Designing a nanobody against a Rhodococcus ANTAR domain protein

The target is an ANTAR domain-containing protein from Rhodococcus, possibly just one domain of it. Its site is mostly helical, with a short loop, and mixes hydrophobic side chains with acidic ones. All structures and outcomes here are computed, and no affinity is measured.

Target sequence: MTIEAHRDTRATRHLSALDAAIQILITARGSSYSADQAFDELLDSSMRHQVDVGDLAEALADLADGMHPDADDHRRARDVATREWGALLPGDTG

Starting nanobody: QVQLQESGGGLVQAGGSLRLSCAASGHTSGIYAMGWFRQAPGKEREFVGAILRVTGSTSYADSVKDRFTISRDNAKNTVYLEMNNLKPEDTAVYYCAAGDWSSGGIFTAEGYAYWGQGTQVTVSS

Predicted structure:
């Protein structure tokens, strides 16, 4: 039962991040925005930028939490999330 | 479970065209993306392109962009890979893949839960 414990761990993180990203988009865009619309938005962004949807969802969740990880792996996903959703989310003070 | 069956492979001269098919059967309601991958001898399986189930949006690897087109036929539960202006470096076994919610990705093989058996494409110079 080690079907690829590392693959299962990544898939589990992606599923959790996808759920979080969907909720973030629903909250930011208003009560008429559905979970299906949010998922389609994530998938469309994923396809346009060629970033796996799980990685993009994680980056969106980090952005919404105000996290700014240093120049580590997944920098492209973070850059894409900032460009796509930076203005949508509650910003810094100012 | 989902079963995938590729067909349409063969031998073609450089500059030629070939159309691959991937028929999906079984419980397909949870599939959000279909992907094409290829593997040349001695190399790792590489992404060729993908199509989203709901929107039909497509994306392609740079090496095949503008030469390959993915389309679908919803009535037949089938996706196609139309390959034009083929080059010897396109020689590979081509695989169809399907991703469900547990998969997590679109552009990596690890993100796909279901795979076909592959079909050989050979491009002669």
């Amino acid at each position: 039962m080690t079907i690829e414990a590392h693959r299962d761990t990544r898939a589990t993180r992606h599923l959790s991040a996808l759920d979080a990203a969907i909720q973030i988009l629903i909250t930011a865009r208003g009560s008429s925005y559905s979970a299906d619309q949010a998922f389609d938005e994530l998938l469309d962004s994923s396809m346009r930028h060629q970033v796996d949807v799980g990685d993009l969802a994680e980056a969106l969740a980090d952005l919404a939490d105000g996290m700014h990880p240093d120049a580590d792996d997944h920098r492209r996903a973070r850059d894409v999330a900032t460009r796509e959703w930076g203005a949508l989310l509650p910003g810094d003070t100012g | 479970q989902v079963q995938l069956q590729e067909s349409g492979g063969g031998l073609v001269q450089a500059g030629g065209s070939l159309r691959l098919s991937c028929a999906a059967s079984g419980h397909t309601s949870g599939i959000y993306a279909m992907g094409w991958f290829r593997q040349a001898p001695g190399k790792e399986r590489e992404f060729v392109g993908a199509i989203l189930r709901v929107t039909g949006s497509t994306s392609y690897a740079d090496s095949v962009k503008d030469r390959f087109t993915i389309s679908r036929d919803n009535a037949k539960n089938t996706v196609y890979l139309e390959m034009n202006n083929l080059k010897p470096e396109d020689t590979a076994v081509y695989y169809c893949a399907a991703g469900d919610w547990s998969s997590g990705g679109i552009f990596t093989a690890e993100g796909y839960a279901y795979w076909g058996q592959g079909t050989q494409v050979t491009v002669s110079s």

Numbering runs sequentially along each chain and follows no antibody scheme. Mutations are always in the binder. Each mutant is made from and compared with the parent sequence, meaning the best design so far.

Claim: the mutant with S59R in CDR2 and F107R in CDR3 binds better than the parent sequence. Agree or disagree?

Result: Disagree; it is predicted to bind far worse, with no reliable pose. In the parent, binder S59 hydrogen-bonds to target Q50, and F107 lies against target S46, M47 and the Q50 to D52 loop. Long, charged arginines plausibly suit neither spot, though their effects cannot be separated.

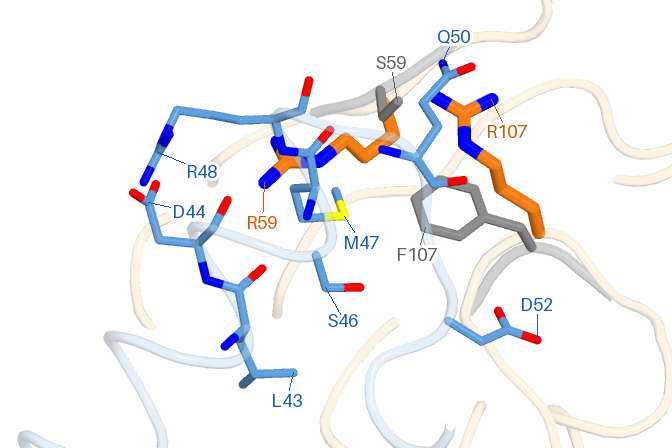
F107R and S59R laid onto the earlier design's pose near target M47, Q50 and D52, with old side chains gray, new ones orange and target residues blue. Throughout, dashed lines are the polar contacts of just the one model drawn; the text follows the consensus of the predictions, so the two can differ.

Would you rate I106V with F107Y as positive, negative or null for affinity?

Result: Negative, by prediction. Both CDR3 residues of the parent touch target M47 and make backbone hydrogen bonds to D52. Valine trims hydrophobic surface and tyrosine adds a hydroxyl that may fit poorly, but the mutant's placement is too uncertain to tell which matters.

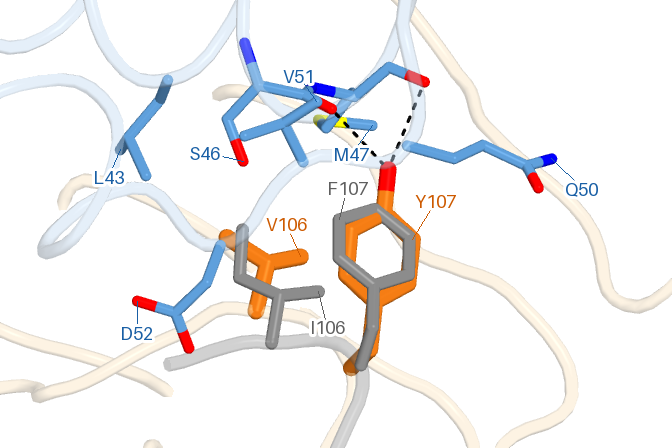
F107Y and I106V beside target M47, Q50 and D52.

Do G104L and I106L, both in CDR3, undermine what the parent sequence does well?

Result: No, they build on it in the prediction, and both are kept. Binder G104 offered only a backbone hydrogen bond to target G54, whereas leucine reaches target L18. L106 still rests on M47 but lacks the backbone bond to D52. The added hydrophobic contact is a likely benefit, although neither mutation is tested alone.

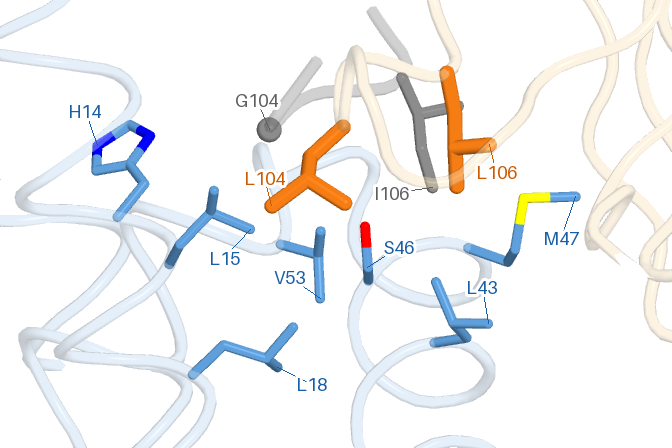
G104L and I106L with target L18, M47 and V53.

Which way does affinity move with V54F in CDR2 and L104D in CDR3?

Result: Sharply downward, as modelled, and no dependable pose emerges. The parent's V54 sits against target D40 and its L104 against target L18. Aspartate would put a charge on a hydrophobic surface, and phenylalanine may crowd D40; either could be responsible.

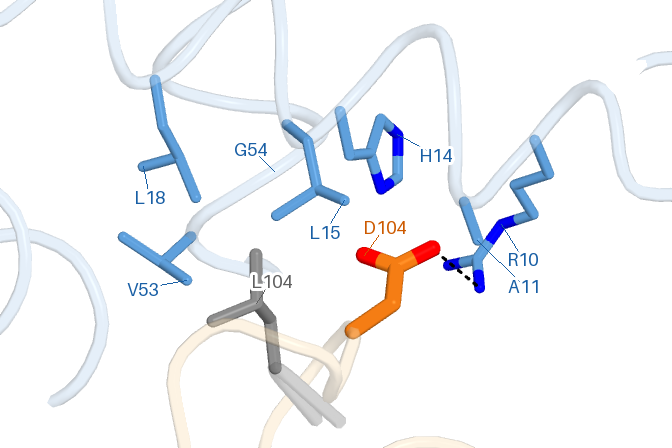
L104D near target H14, L15 and L18.

True or false: L52T in CDR2 would favor binding?

Result: True, by prediction, and T52 joins the parent sequence. Leucine touched target L43, D44 and M47. Threonine keeps L43 and M47, while binder S57 now meets M47 too. A smaller side chain may let CDR2 settle more closely on the helix.

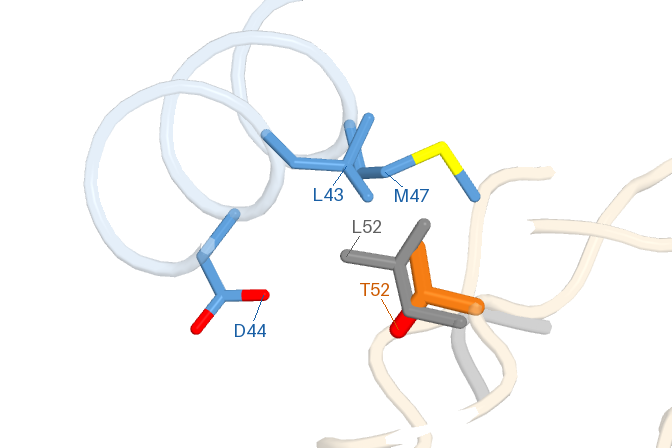
L52T facing target L43, D44 and M47.

Can you tell me if I51M with T52W compromises binding?

Result: Yes, predicted binding is badly compromised, with no credible pose. In the parent's CDR2, I51 only grazes target M47, while T52 fits against L43 and M47. Tryptophan is probably too bulky where shrinking helped, though methionine may share the blame.

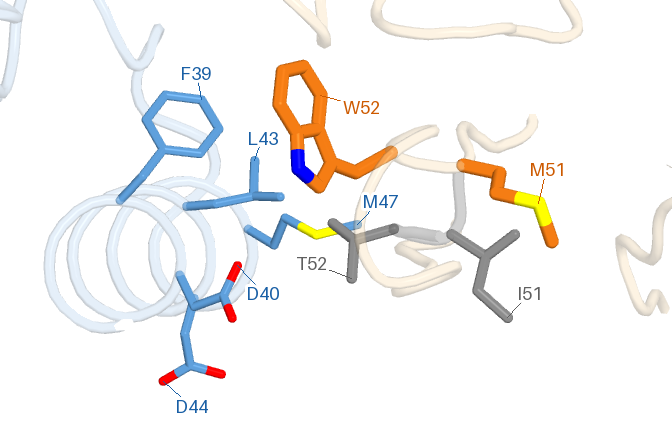
T52W and I51M near target L43, D44 and M47.

Claim: the CDR3 mutant W101Y is a better binder than the parent sequence. Agree or disagree?

Result: Agree; it is expected to bind better, and Y101 is carried forward. Either aromatic ring rests on target F39, so the contacts do not explain the gain.

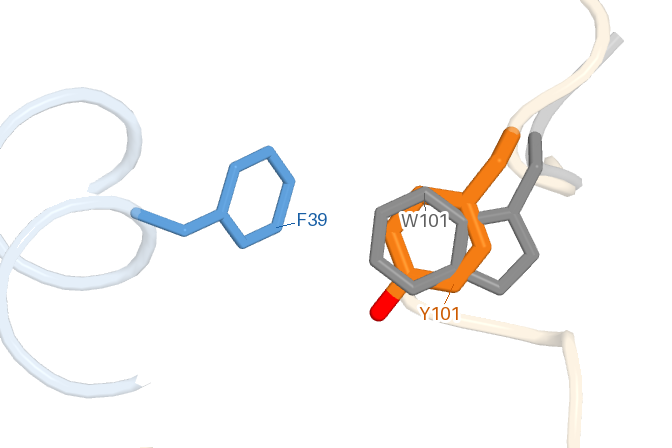
W101Y next to target F39.

Is I51K with S57Y positive, negative or null for affinity?

Result: Strongly negative, by prediction, and the mutant cannot be placed reliably. Binder S57 in CDR2 hydrogen-bonds to target D44 and touches M47, an arrangement a large ring could disrupt. I51 has little contact with the target, so lysine might instead unsettle the nanobody's own packing.

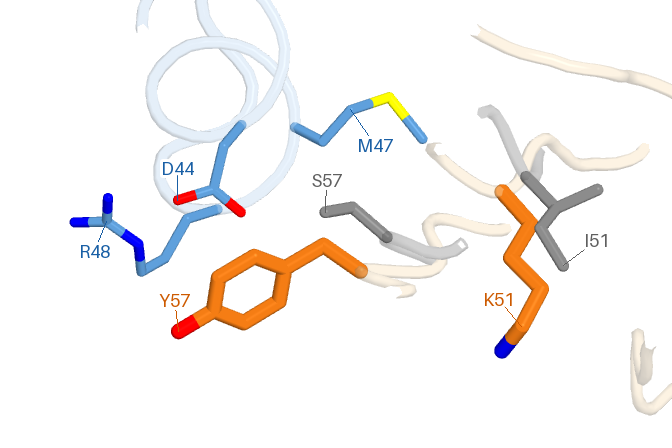
S57Y and I51K near target D44, M47 and R48.

Do L106F and F107T undermine the parent sequence's hold on the target?

Result: Yes, severely in the prediction, leaving no trustworthy pose. Binder L106 only brushes target L43, M47 and D52, but F107 spreads across S46, M47 and the adjoining loop. Threonine could not cover that surface, which makes it the likelier cause, though the pair does not prove it.

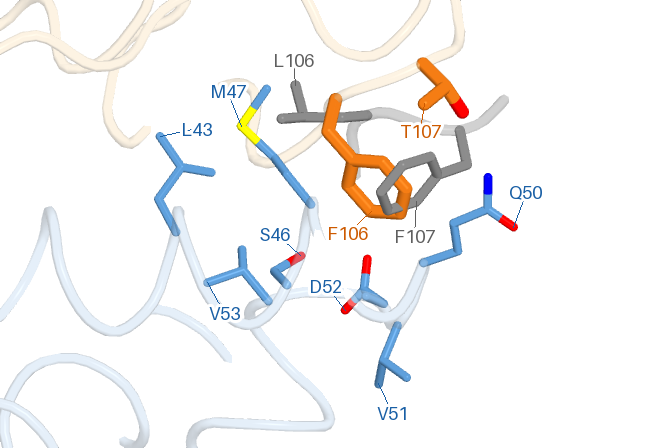
L106F and F107T beside target L43, M47, Q50 and D52.

In which direction does S59N move affinity?

Result: Steeply downward, as computed. Like serine, asparagine touches target M47 and hydrogen-bonds to its backbone, but it merely leans on Q50 where serine made a hydrogen bond. Framework residue Y60 of the binder also loses its backbone bond to Q50. Even a slightly longer side chain seems to spoil this polar fit.

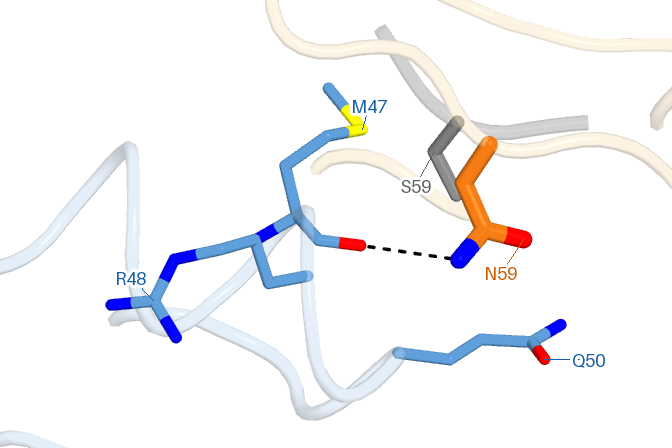
S59N with target M47, R48 and Q50.

True or false: Y101W with L104R would favor binding?

Result: False; it is predicted to disfavor binding. The parent's L104 nestles against target H14, L15, L18 and V53, whereas arginine sits near the like charge of target R10. W101 keeps F39 and adds V53, and binder G105 gains a backbone bond to D52, but Y32 loses L43 and T55 loses D44. Both mutations may cost something, since tryptophan already fared worse than tyrosine here.

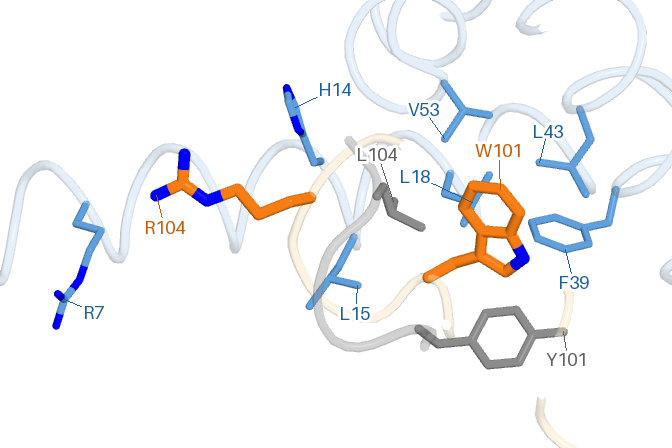
L104R and Y101W among target H14, L15, L18, F39 and V53.

Can you tell me if Y32A in CDR1 with L106F in CDR3 compromises binding?

Result: It doesn't; predicted binding strengthens, and both enter the parent sequence. Where leucine made glancing contact, F106 presses against target F39, L43, M47 and V53. A32 keeps F39 but gives up L43, perhaps making room for that ring. Binder Y101 gains contact with D36 and a hydrogen bond to D40, and A50 reaches M47, while S59 loses its bond to the M47 backbone and L104 its packing on V53. The credit belongs to the pair.

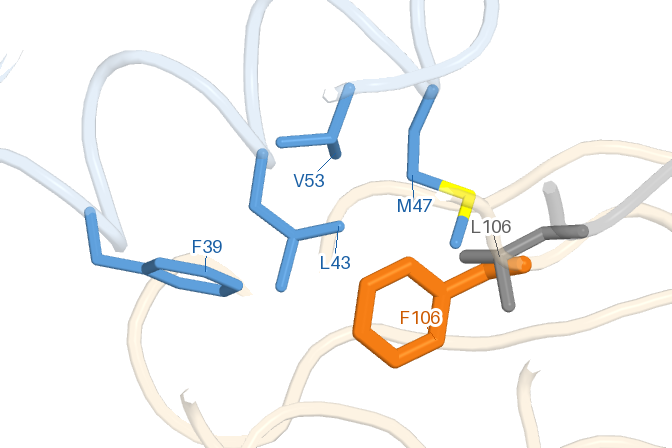
L106F with target F39, L43, M47 and V53.

Claim: the mutant with Y101L and F106S outbinds the parent sequence. Agree or disagree?

Result: Disagree; modelled binding is far worse, and no clear pose is found. Leucine cannot reproduce the hydrogen bond from binder Y101 to target D40, and serine is too small and polar to cover F39, L43, M47 and V53. Either loss could be decisive.

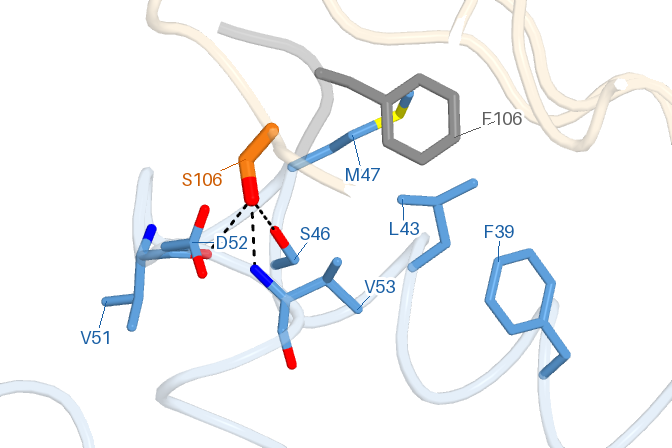
F106S near target F39, L43, M47 and V53.

Would you rate S59I as positive, negative or null for affinity?

Result: Heavily negative, by prediction, with the pose left unresolved. Isoleucine might seem a match for target M47, but it is branched, larger than serine and has no hydroxyl to bond with target Q50.

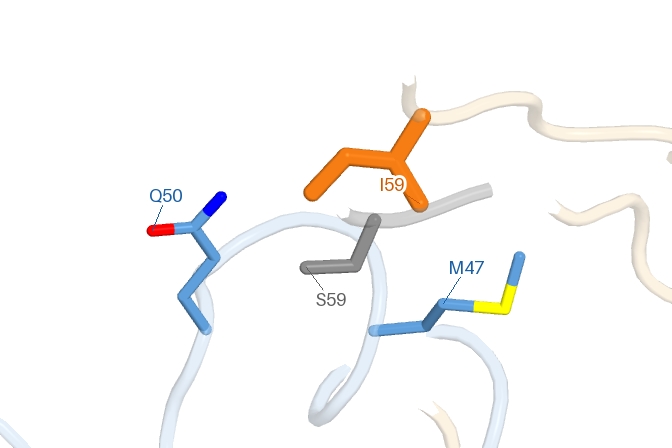
S59I beside target M47 and Q50.

Does L104I undermine what the parent sequence does well?

Result: No, it keeps pace in the prediction, and the parent retains L104. Both side chains contact target A11, H14 and L15. Isoleucine preserves the backbone hydrogen bond to G54 but not the one to V53. This patch appears to accept either hydrophobic shape.

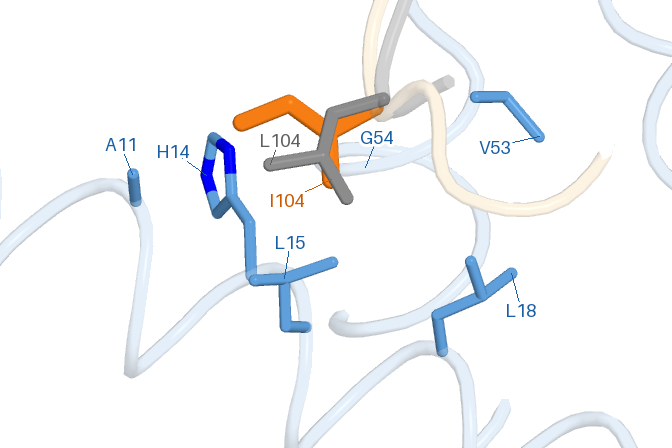
L104I with target A11, H14, L15 and G54.

Where does affinity go with S59D?

Result: Far downward, as predicted, without a convincing pose. Aspartate would bring a charge against target M47 and cannot donate a hydrogen bond to Q50 as serine can. Since neutral replacements also fare poorly, size and geometry probably matter as well.

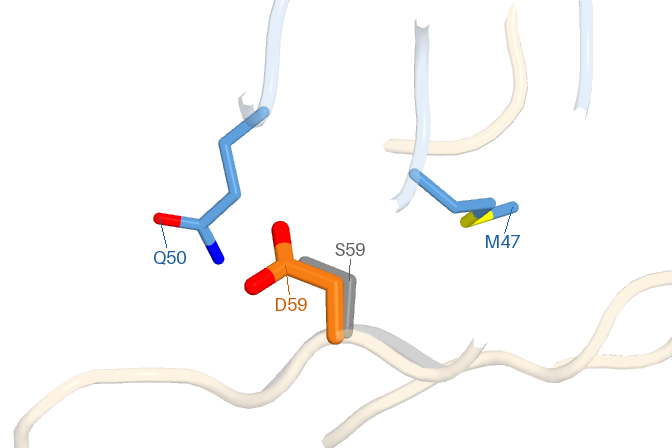
S59D laid onto the earlier design's pose near target M47 and Q50.

True or false: F106W with F107M would favor binding?

Result: False; it is expected to disfavor binding greatly, and the pose is uncertain. The parent's F106 covers the hydrophobic patch around target L43, and F107 lies along M47 and the Q50 to D52 loop. Tryptophan may overfill the first spot and methionine lacks a flat ring for the second, so hydrophobicity alone seems insufficient.

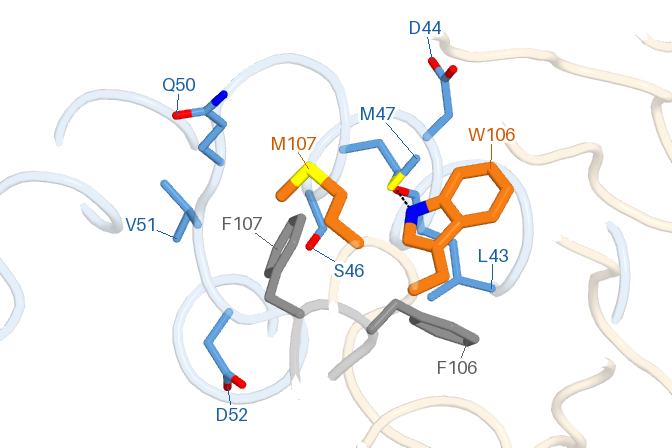
F106W and F107M near target L43, M47, Q50 and D52.

Which design comes out best? It is the one carrying Y32A, L52T, W101Y, G104L and I106F relative to the start. It is predicted to bind far better than the starting nanobody, with moderate confidence in its interface.

Final sequence: QVQLQESGGGLVQAGGSLRLSCAASGHTSGIAAMGWFRQAPGKEREFVGAITRVTGSTSYADSVKDRFTISRDNAKNTVYLEMNNLKPEDTAVYYCAAGDYSSLGFFTAEGYAYWGQGTQVTVSS

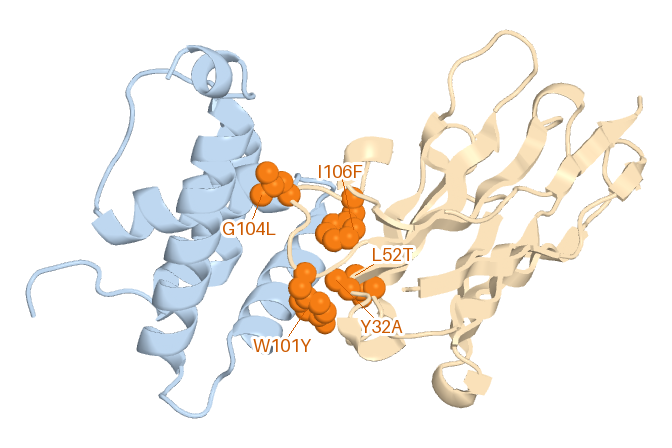
The whole final complex, with the target pale blue, the binder pale orange and side chains that differ from the start as orange spheres.

What does this target want from a binder? The predictions favor close hydrophobic packing on target F39, L43, M47 and V53, supplied by binder F106 together with a small residue at 32. They favor phenylalanine at 107 against M47 and the loop, leucine or isoleucine at 104 against A11, H14 and L15, and tyrosine at 101 to meet F39 and bond to D40. In CDR2 they favor small polar side chains: T52 against L43 and M47, T55 and S57 bonding to target D44, and S59 bonding to Q50, aided by the Y60 backbone.

The predictions most clearly argue against replacing binder S59. On evidence from paired mutations only, they also discourage charge at 104, bulk at 52, 54 or 57, serine or tryptophan at 106, and giving up F107.